# Mutating an antibody Fv against a bacterial protein-tyrosine-phosphatase

The target is a bacterial protein-tyrosine-phosphatase, an enzyme that removes phosphate from phosphotyrosine. Its binding site combines the amino terminus, neighboring strands and loops, and the end of the last helix.

Target sequence: MIQVLFVCLGNICRSPMAEGIFQALLQAQKLHTVMSCDSAGTANYHPGMAPDHRTLKVLKSRGIHTAHRARQVLHSDFQTFDFMVAMDDSNHQHLQRMFQSANNPLSQIVRMIDFISPADNPQAHREIPDPYYGDLNDFEEVFALLSPGCQALLTHIQNPR

Starting Fv: VH: EVQLQQSGAEIVRSGASVKLSCAASGFTITDYFMHWVKQRPEQGLEWIGWIEPATGDTAYAPKFQGKATMTADTSSNTAYLQLSRLTSEDTAVYFCNGQSPRPRPELIRYWGQGTTLTVSS VL: DVLMTQTPLSLPVSLGDQASISCRSSQSLNNLILKKNLEWYLQKPGQSPKLLIYKVSIRASGVPDRFSGSGSGTDFTLKISRVEAEDLGVYYCFQLGPLSFTFGGGTKLEIK

Here is the predicted structure of the unmutated complex.
Amino acid sequence: MIQVLFVCLGNICRSPMAEGIFQALLQAQKLHTVMSCDSAGTANYHPGMAPDHRTLKVLKSRGIHTAHRARQVLHSDFQTFDFMVAMDDSNHQHLQRMFQSANNPLSQIVRMIDFISPADNPQAHREIPDPYYGDLNDFEEVFALLSPGCQALLTHIQNPR
Amino acid sequence: EVQLQQSGAEIVRSGASVKLSCAASGFTITDYFMHWVKQRPEQGLEWIGWIEPATGDTAYAPKFQGKATMTADTSSNTAYLQLSRLTSEDTAVYFCNGQSPRPRPELIRYWGQGTTLTVSS
Amino acid sequence: DVLMTQTPLSLPVSLGDQASISCRSSQSLNNLILKKNLEWYLQKPGQSPKLLIYKVSIRASGVPDRFSGSGSGTDFTLKISRVEAEDLGVYYCFQLGPLSFTFGGGTKLEIK
Repeated sequence: MIQVLFVCLGNICRSPMAEGIFQALLQAQKLHTVMSCDSAGTANYHPGMAPDHRTLKVLKSRGIHTAHRARQVLHSDFQTFDFMVAMDDSNHQHLQRMFQSANNPLSQIVRMIDFISPADNPQAHREIPDPYYGDLNDFEEVFALLSPGCQALLTHIQNPR
Repeated sequence: EVQLQQSGAEIVRSGASVKLSCAASGFTITDYFMHWVKQRPEQGLEWIGWIEPATGDTAYAPKFQGKATMTADTSSNTAYLQLSRLTSEDTAVYFCNGQSPRPRPELIRYWGQGTTLTVSS
Repeated sequence: DVLMTQTPLSLPVSLGDQASISCRSSQSLNNLILKKNLEWYLQKPGQSPKLLIYKVSIRASGVPDRFSGSGSGTDFTLKISRVEAEDLGVYYCFQLGPLSFTFGGGTKLEIK
């Protein structure tokens, strides 16, 4: 089974949204028996909490439901997950530092933004923006980036370059 | 303690149907994929299909479409395999196994002990 | 459908020998899902299959390090560096596809 971890700061906004989108894509394509995903945070701000209610609202409006509970990235995750997908540059740098101290790591660390074409990123975002201090429209904008990003990531995993 | 307890050996007449059971303890089948595997004497292992008890979704190997029907009863925590229009070719041991859908450090697969089915003429 | 062909069908060995079992797919497994979803099992008489290797090369918990898996594309190999009596039985490769799962035909590891 190919295992994918989506990573943001607090694991309540961006990474649970990406997890929900990716899981829905897996189920729609009958790939959920050979792939799985989870999400985690670089910080331990919200352990055991459900995703932000605005993340849940955006997902629910597309028929996506999640039982995810927030957690921090562990060093053992680098032996579990084939891909670790950073939402922003800070997440990416944190994962790279953990990778260097992990025991026999197998994970590929990638950035979500690198899977989003210019056509799907008309504002030219360099990373997935953190919507935490914004409103529902900021969460909708994050969804609009993550949806094509998750599809392109899934295509990449199936046909690596 | 995790266990998959399969139903006892069956002797069934050609042309009839049979329903084999796989009862889980120590885990909840709605959190897993449940697979069925056939093993004829001298023929090796054949994958029949999987069921996702949480959704009722299934997939079957082409050879078993129309032959096998997988169901699950979440209240009894039990998966079922029904085989129809039995022939001597259906004489085999049938295994169930549970596959975790969640990311884990190690691959988790629980195997039942197998059920011997004998189809008599 | 992906067909998995195992060779040899029977592998007679002496205890302490190195053993090598081959599994070949009918289609290239260059897709990462297909490439990473290959497993090896050992089945002893009257028992359920026991997982040895998953993701081509990762040993399952409790499996001795004398077992190793490798391969890519169409060709996959299970090696036993020094065969012990408990290693005797039938070995199967297993490909996990999105809608279809396929066992190899099996290889019987037995004493000369």

Binder residues carry the prefix HC (heavy chain) or LC (light chain) and are numbered sequentially along each chain, not by an antibody scheme. Unprefixed residues belong to the target. All structures and binding outcomes are computed, and none has been checked by experiment. Each mutant is built from and compared with the current lead, initially the starting Fv.

## 1. HC Phe33Trp/LC Asn37Leu

HC Phe33, in CDR-H1, rests against His32 and Thr33. LC Asn37, in CDR-L1, hydrogen-bonds to the backbone of Met1 and Val34. For this mutant, the predicted strength of binding shrinks, and the lead is unchanged.

No reliable binding arrangement emerges. Leucine cannot make the amide's hydrogen bonds and tryptophan adds bulk, so either mutation could be responsible.

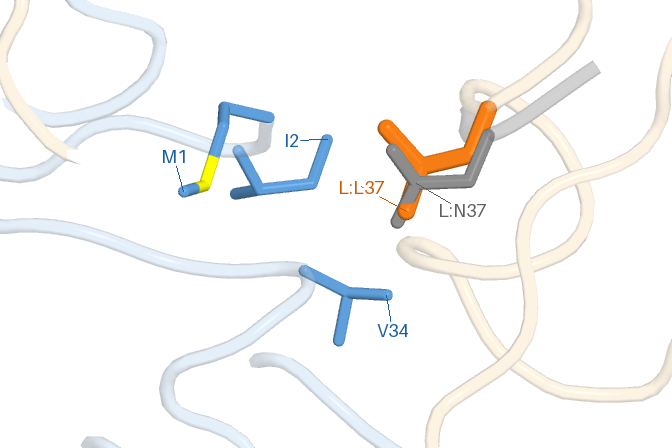
LC Asn37Leu near Met1, Ile2 and Val34, with the old side chain gray, the new one orange and target residues blue. These views use one predicted model apiece and draw its polar contacts as dashes; only those that persist from model to model count as bonds in the text.

## 2. LC Lys36Arg

LC Lys36, in CDR-L1, lies against Ile2 and forms a salt bridge with Asp82. With arginine here, the binder likely ranks above the current lead and replaces it.

The contacts are retained. Arginine's broad guanidinium group may pair better with the carboxylate while its aliphatic stem still covers Ile2.

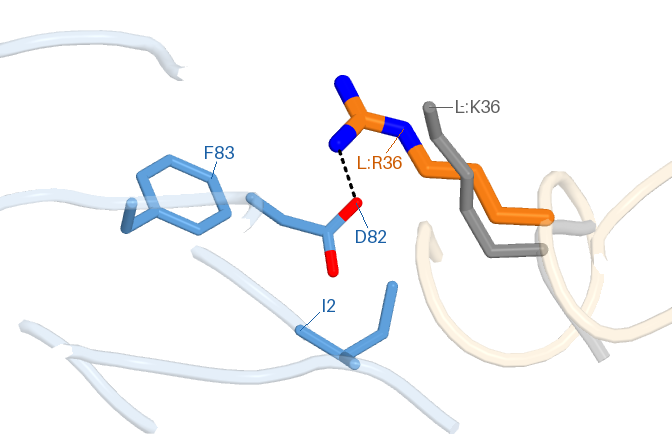
LC Lys36Arg beside Ile2, Asp82 and Phe83.

## 3. HC Arg104Gln

HC Arg104, in CDR-H3, hydrogen-bonds to Gln3 through its own backbone. After mutation to glutamine, the binder likely binds as before, so the lead stands.

Glutamine only grazes Gln3 and Thr80, without that bond. Neither the bond nor the positive charge appears essential.

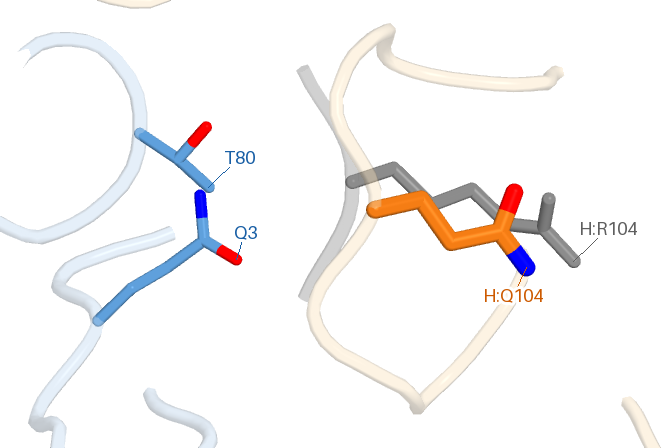
HC Arg104Gln near Gln3 and Thr80.

## 4. LC Ile33Arg/LC Asn37Val

In CDR-L1, LC Ile33 nestles against Val34 and Met35, while LC Asn37 touches Met1 and bonds to the backbone of Met1 and Val34. With both mutations in place, modelled binding is far weaker than for the current lead, which is retained.

The complex cannot be modelled with confidence. Arginine brings charge to a nonpolar patch and valine lacks a hydrogen-bonding side chain; both are plausible liabilities.

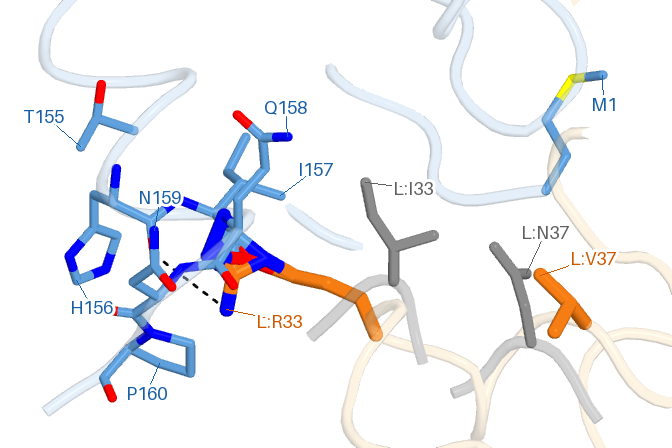
LC Ile33Arg/LC Asn37Val with Met1 and the target segment from Thr155 to Pro160.

## 5. LC Asn37Trp

Here LC Asn37, with its bonds to the Met1 and Val34 backbone, changes alone. If tryptophan is introduced, binding is expected to weaken greatly. The mutant is discarded.

Again no dependable placement is found, and this time a single mutation suffices. As with leucine and valine, the likely problem is the missing amide, perhaps compounded by the indole's size.

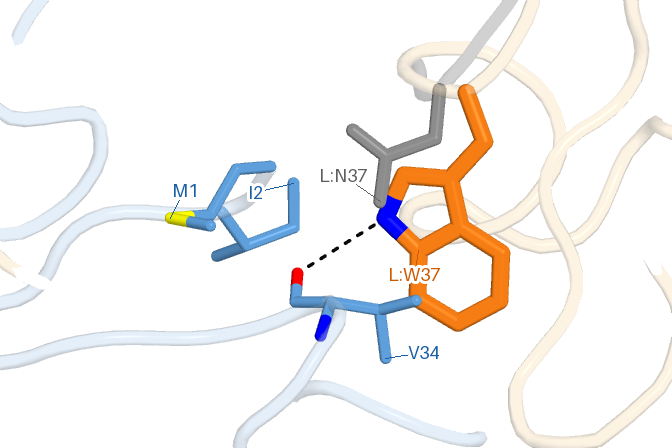
LC Asn37Trp beside Met1, Ile2 and Val34.

## 6. LC Leu29Val/LC Ile58Leu

LC Leu29, in CDR-L1, has no persistent target contact, and LC Ile58, in CDR-L2, just brushes Leu106. Predicted affinity for this mutant goes up, making it the current lead.

Neither new side chain steadily touches the target, so the contacts do not explain the gain.

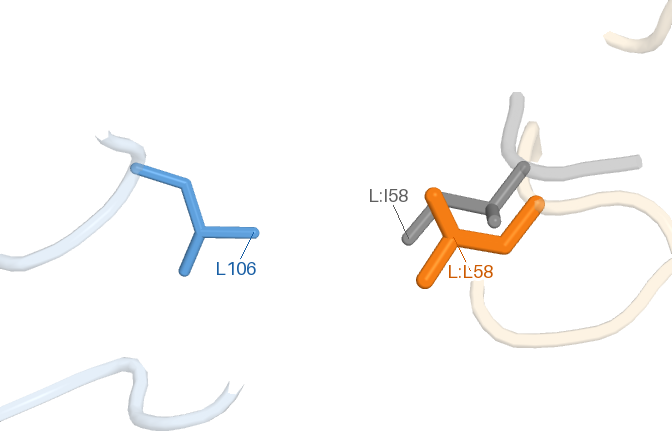
LC Ile58Leu near Leu106.

## 7. HC Glu52Gln/LC Ile33Trp

HC Glu52, in CDR-H2, hydrogen-bonds to His32, and LC Ile33 sits against Val34, Met35 and Gln158. For this mutant, the computed strength of binding shrinks sharply, and the lead stays.

HC Gln52 keeps its bond, while LC Trp33 contacts Ile2, Val34 and Met35. CDR-L1 gains contacts with Pro160, Met1 and Asp82, but LC Asn31 leaves Gln158, and LC Leu32 loses its packing and backbone hydrogen bond with Ile157. The bulky indole may displace the loop, although its effect is not isolated.

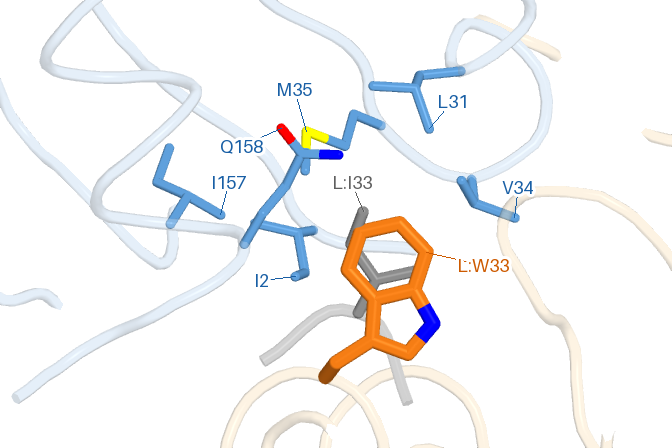
LC Ile33Trp among Ile2, Val34, Met35, Ile157 and Gln158.

## 8. HC Phe33Ile/LC Leu99Asp

HC Phe33 covers His32 and Thr33, whereas LC Leu99, in CDR-L3, has no lasting target contact in the current lead. With these mutations, the binder likely ranks above that lead, and both are carried forward.

HC Ile33 touches only Thr33, LC Asp99 makes no steady contact, and HC Trp50 loses a hydrogen bond to Thr33. These changes offer no clear explanation for the improvement.

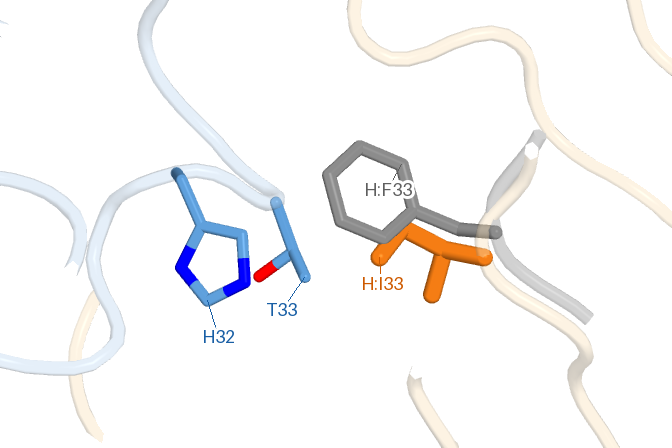
HC Phe33Ile beside His32 and Thr33.

## 9. HC Ile33Tyr/HC Thr58Trp/HC Pro101Ser/LC Asn37Phe

HC Ile33 contacts Thr33, the backbone of HC Thr58 in CDR-H2 bonds to Lys30, and HC Pro101 in CDR-H3 skims Met1, His32 and Ser36. LC Asn37 bonds to the Met1 and Val34 backbone. After these mutations, the binder likely binds far more loosely, and none is kept.

The binding geometry becomes uncertain. Losing the LC Asn37 amide fits the earlier results, but the other mutations may contribute.

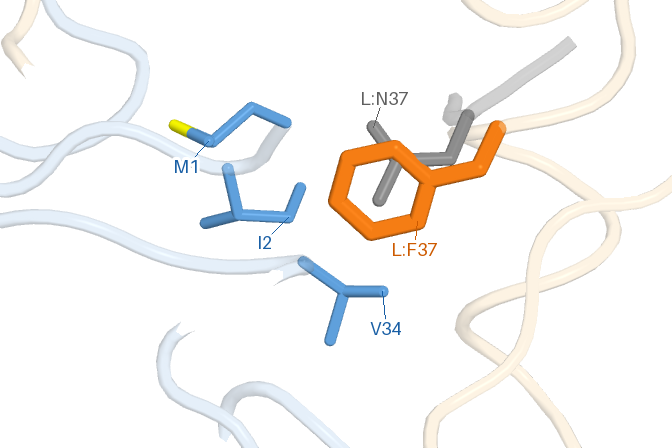
LC Asn37Phe beside Met1, Ile2 and Val34.

## 10. HC Ser100Pro/HC Arg104Gln

In CDR-H3, HC Ser100 lightly touches Met1 and the HC Arg104 backbone bonds to Gln3. With this pair in place, predicted binding is about the same as for the current lead, which remains.

Both positions keep their contacts. HC Arg102 gains a salt bridge with Asp38, HC Trp50 bonds to Thr33, and LC Lys55 bonds to the Thr80 backbone. Added polar contacts need not help, perhaps because they replace interactions with water.

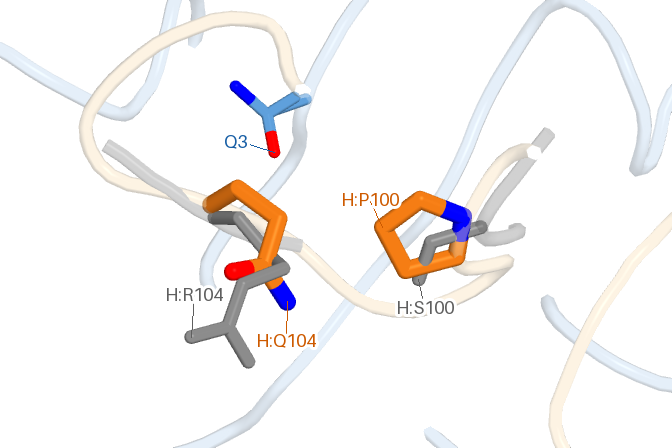
HC Arg104Gln and HC Ser100Pro, shown with Gln3.

## 11. LC Asn30Thr/LC Pro98Gln

LC Asn30, in CDR-L1, skirts Ile157 through Pro160, and LC Pro98, in CDR-L3, grazes Leu31 and Gln158. If both mutations are introduced, binding is expected to weaken greatly. The lead is unchanged.

LC Thr30 remains peripheral. LC Gln98 bonds to the Gln29 backbone and meets Leu31, and HC Pro103 reaches Asp38, but LC Ile33 loses Gln158. The contacts hardly account for so large a drop; the original residues may help shape their loops.

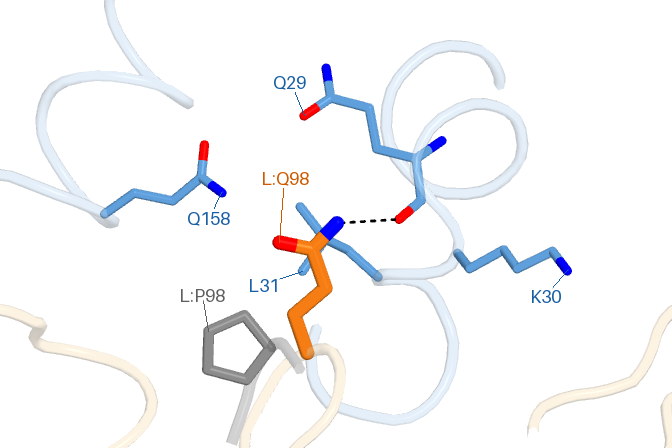
LC Pro98Gln near Gln29, Lys30, Leu31 and Gln158.

## 12. HC Arg104Pro/LC Leu32His

The HC Arg104 backbone bonds to Gln3. LC Leu32, in CDR-L1, fits against Phe83, Ile157 and Pro160 and shares a backbone hydrogen bond with Ile157. Predicted affinity for this mutant goes down steeply, so it is set aside.

LC His32 keeps those contacts, but HC Pro104 loses its bond and HC Pro103 leaves Ser36 and Cys37. New light-chain contacts with Ile2, Gln3 and Gln158 do not compensate. Proline may distort CDR-H3, or polar histidine may suit the hydrophobic patch poorly.

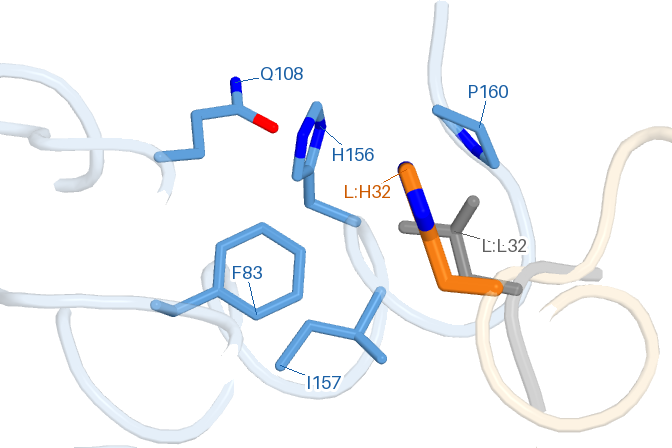
LC Leu32His among Phe83, Ile157 and Pro160.

## 13. HC Gln99Tyr/HC Ser100Pro/HC Pro101Lys/HC Arg104Gln

In CDR-H3, HC Gln99 bonds to the Thr33 backbone and the HC Arg104 backbone bonds to Gln3. HC Ser100 brushes Met1, while HC Pro101 brushes Met1, His32 and Ser36. For this mutant, the modelled strength of binding grows, and it becomes the current lead.

HC Tyr99 lies against Met1 and bonds to its backbone. HC Pro100 and HC Gln104 preserve the earlier contacts, and HC Lys101 grazes Ser36. HC Leu107 now meets Met1 and Gln3, and HC Arg102 pairs with Asp38. Fuller coverage of the amino terminus may explain the gain. Mutant 10 was neutral, which points toward HC Tyr99, HC Lys101 or the combination as a whole.

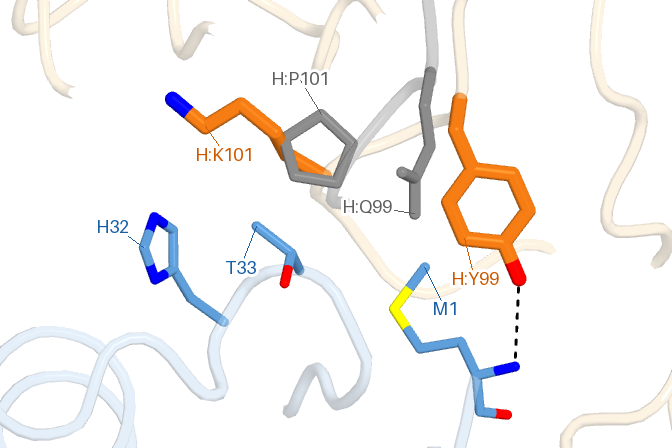
HC Gln99Tyr/HC Pro101Lys near Met1, His32 and Thr33.

## 14. HC Trp50Asp/HC Pro100Thr/LC Leu32Gly/LC Leu58Thr

HC Trp50, in CDR-H2, spans Lys30, His32 and Thr33, and LC Leu32 contacts Phe83, Ile157 and Pro160. HC Pro100 and LC Leu58 lie at the fringe, by Met1 and Leu106 respectively. With these mutations, the binder likely ranks far below the current lead and is dropped.

No convincing complex forms in the model. Removing large nonpolar side chains at HC 50 and LC 32 probably costs considerable packing, though the individual effects cannot be separated.

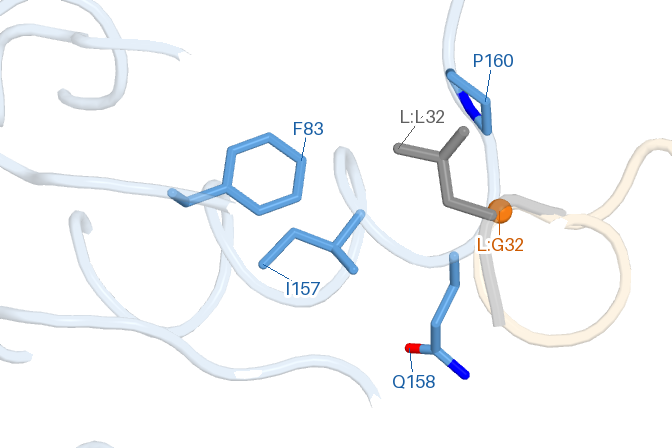
LC Leu32Gly beside Phe83, Ile157, Gln158 and Pro160.

## 15. HC Ile33Val/LC Leu96Phe

HC Ile33 leans on Thr33, and LC Leu96, in CDR-L3, only just reaches Val34. After these mutations, the binder likely binds as before, and the lead stands.

HC Val33 retains Thr33, LC Phe96 contacts Met1 and Val34, and LC Pro98 settles against Leu31. Both positions seem to tolerate a modest change in size, though opposing effects could cancel.

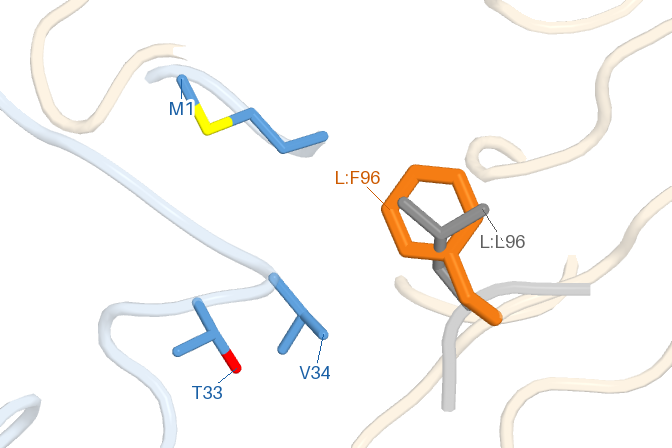
LC Leu96Phe near Met1, Thr33 and Val34.

## 16. HC Glu52Asn

HC Glu52 hydrogen-bonds to His32. With asparagine in place, computed binding is about the same as for the current lead, which is kept.

The shorter, neutral amide still bonds to His32, suggesting that negative charge is unnecessary here. This also makes LC Ile33Trp the likelier cause of the drop in mutant 7.

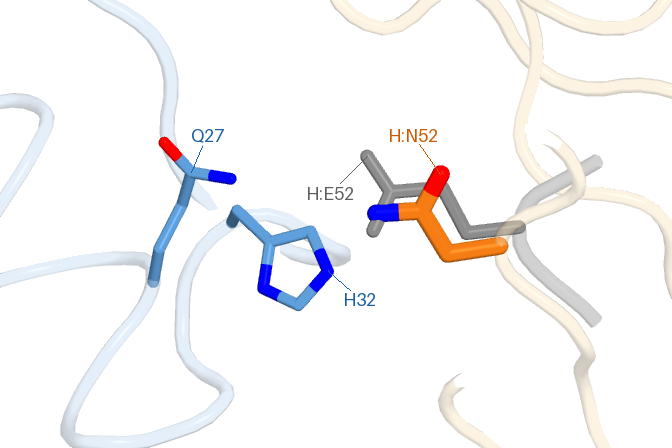
HC Glu52Asn near Gln27 and His32.

## The final design

Mutant 13 is the best overall, with a confidently modelled interface and far better predicted binding than the starting Fv. It carries HC Phe33Ile/Gln99Tyr/Ser100Pro/Pro101Lys/Arg104Gln and LC Leu29Val/Lys36Arg/Ile58Leu/Leu99Asp.

Final Fv: VH: EVQLQQSGAEIVRSGASVKLSCAASGFTITDYIMHWVKQRPEQGLEWIGWIEPATGDTAYAPKFQGKATMTADTSSNTAYLQLSRLTSEDTAVYFCNGYPKRPQPELIRYWGQGTTLTVSS VL: DVLMTQTPLSLPVSLGDQASISCRSSQSVNNLILKRNLEWYLQKPGQSPKLLIYKVSLRASGVPDRFSGSGSGTDFTLKISRVEAEDLGVYYCFQLGPDSFTFGGGTKLEIK

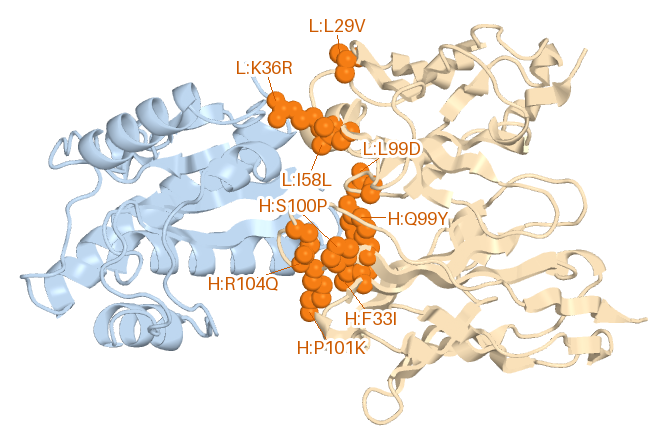
The final complex, with the target pale blue, the binder pale orange and side chains that differ from the start as orange spheres.

## What the target wants

In CDR-L1, the predictions favor an amide at LC 37 for the Met1 and Val34 backbone, and arginine over lysine at LC 36 for Asp82, which also pairs with LC Lys55. They favor aliphatic side chains at LC 32 and LC 33 for the patch formed by Val34, Met35, Phe83, Ile157 and Pro160.

On the heavy chain, the favored design has tryptophan at HC 50 across the Lys30 to Thr33 loop, a small branched residue at HC 33 and a hydrogen-bonding partner for His32 at HC 52. Its CDR-H3 covers Met1 with HC Tyr99 and HC Leu107, lays HC Pro103 along the Ser36 to Asp38 strand, and pairs HC Arg102 with Asp38.

The clearest change to avoid is replacing LC Asn37 with a nonpolar or aromatic residue. Combined mutants also warn, less conclusively, against bulk or charge at LC 33, histidine or glycine at LC 32, aspartate at HC 50, proline at HC 104, and altering LC Asn30 and LC Pro98 together.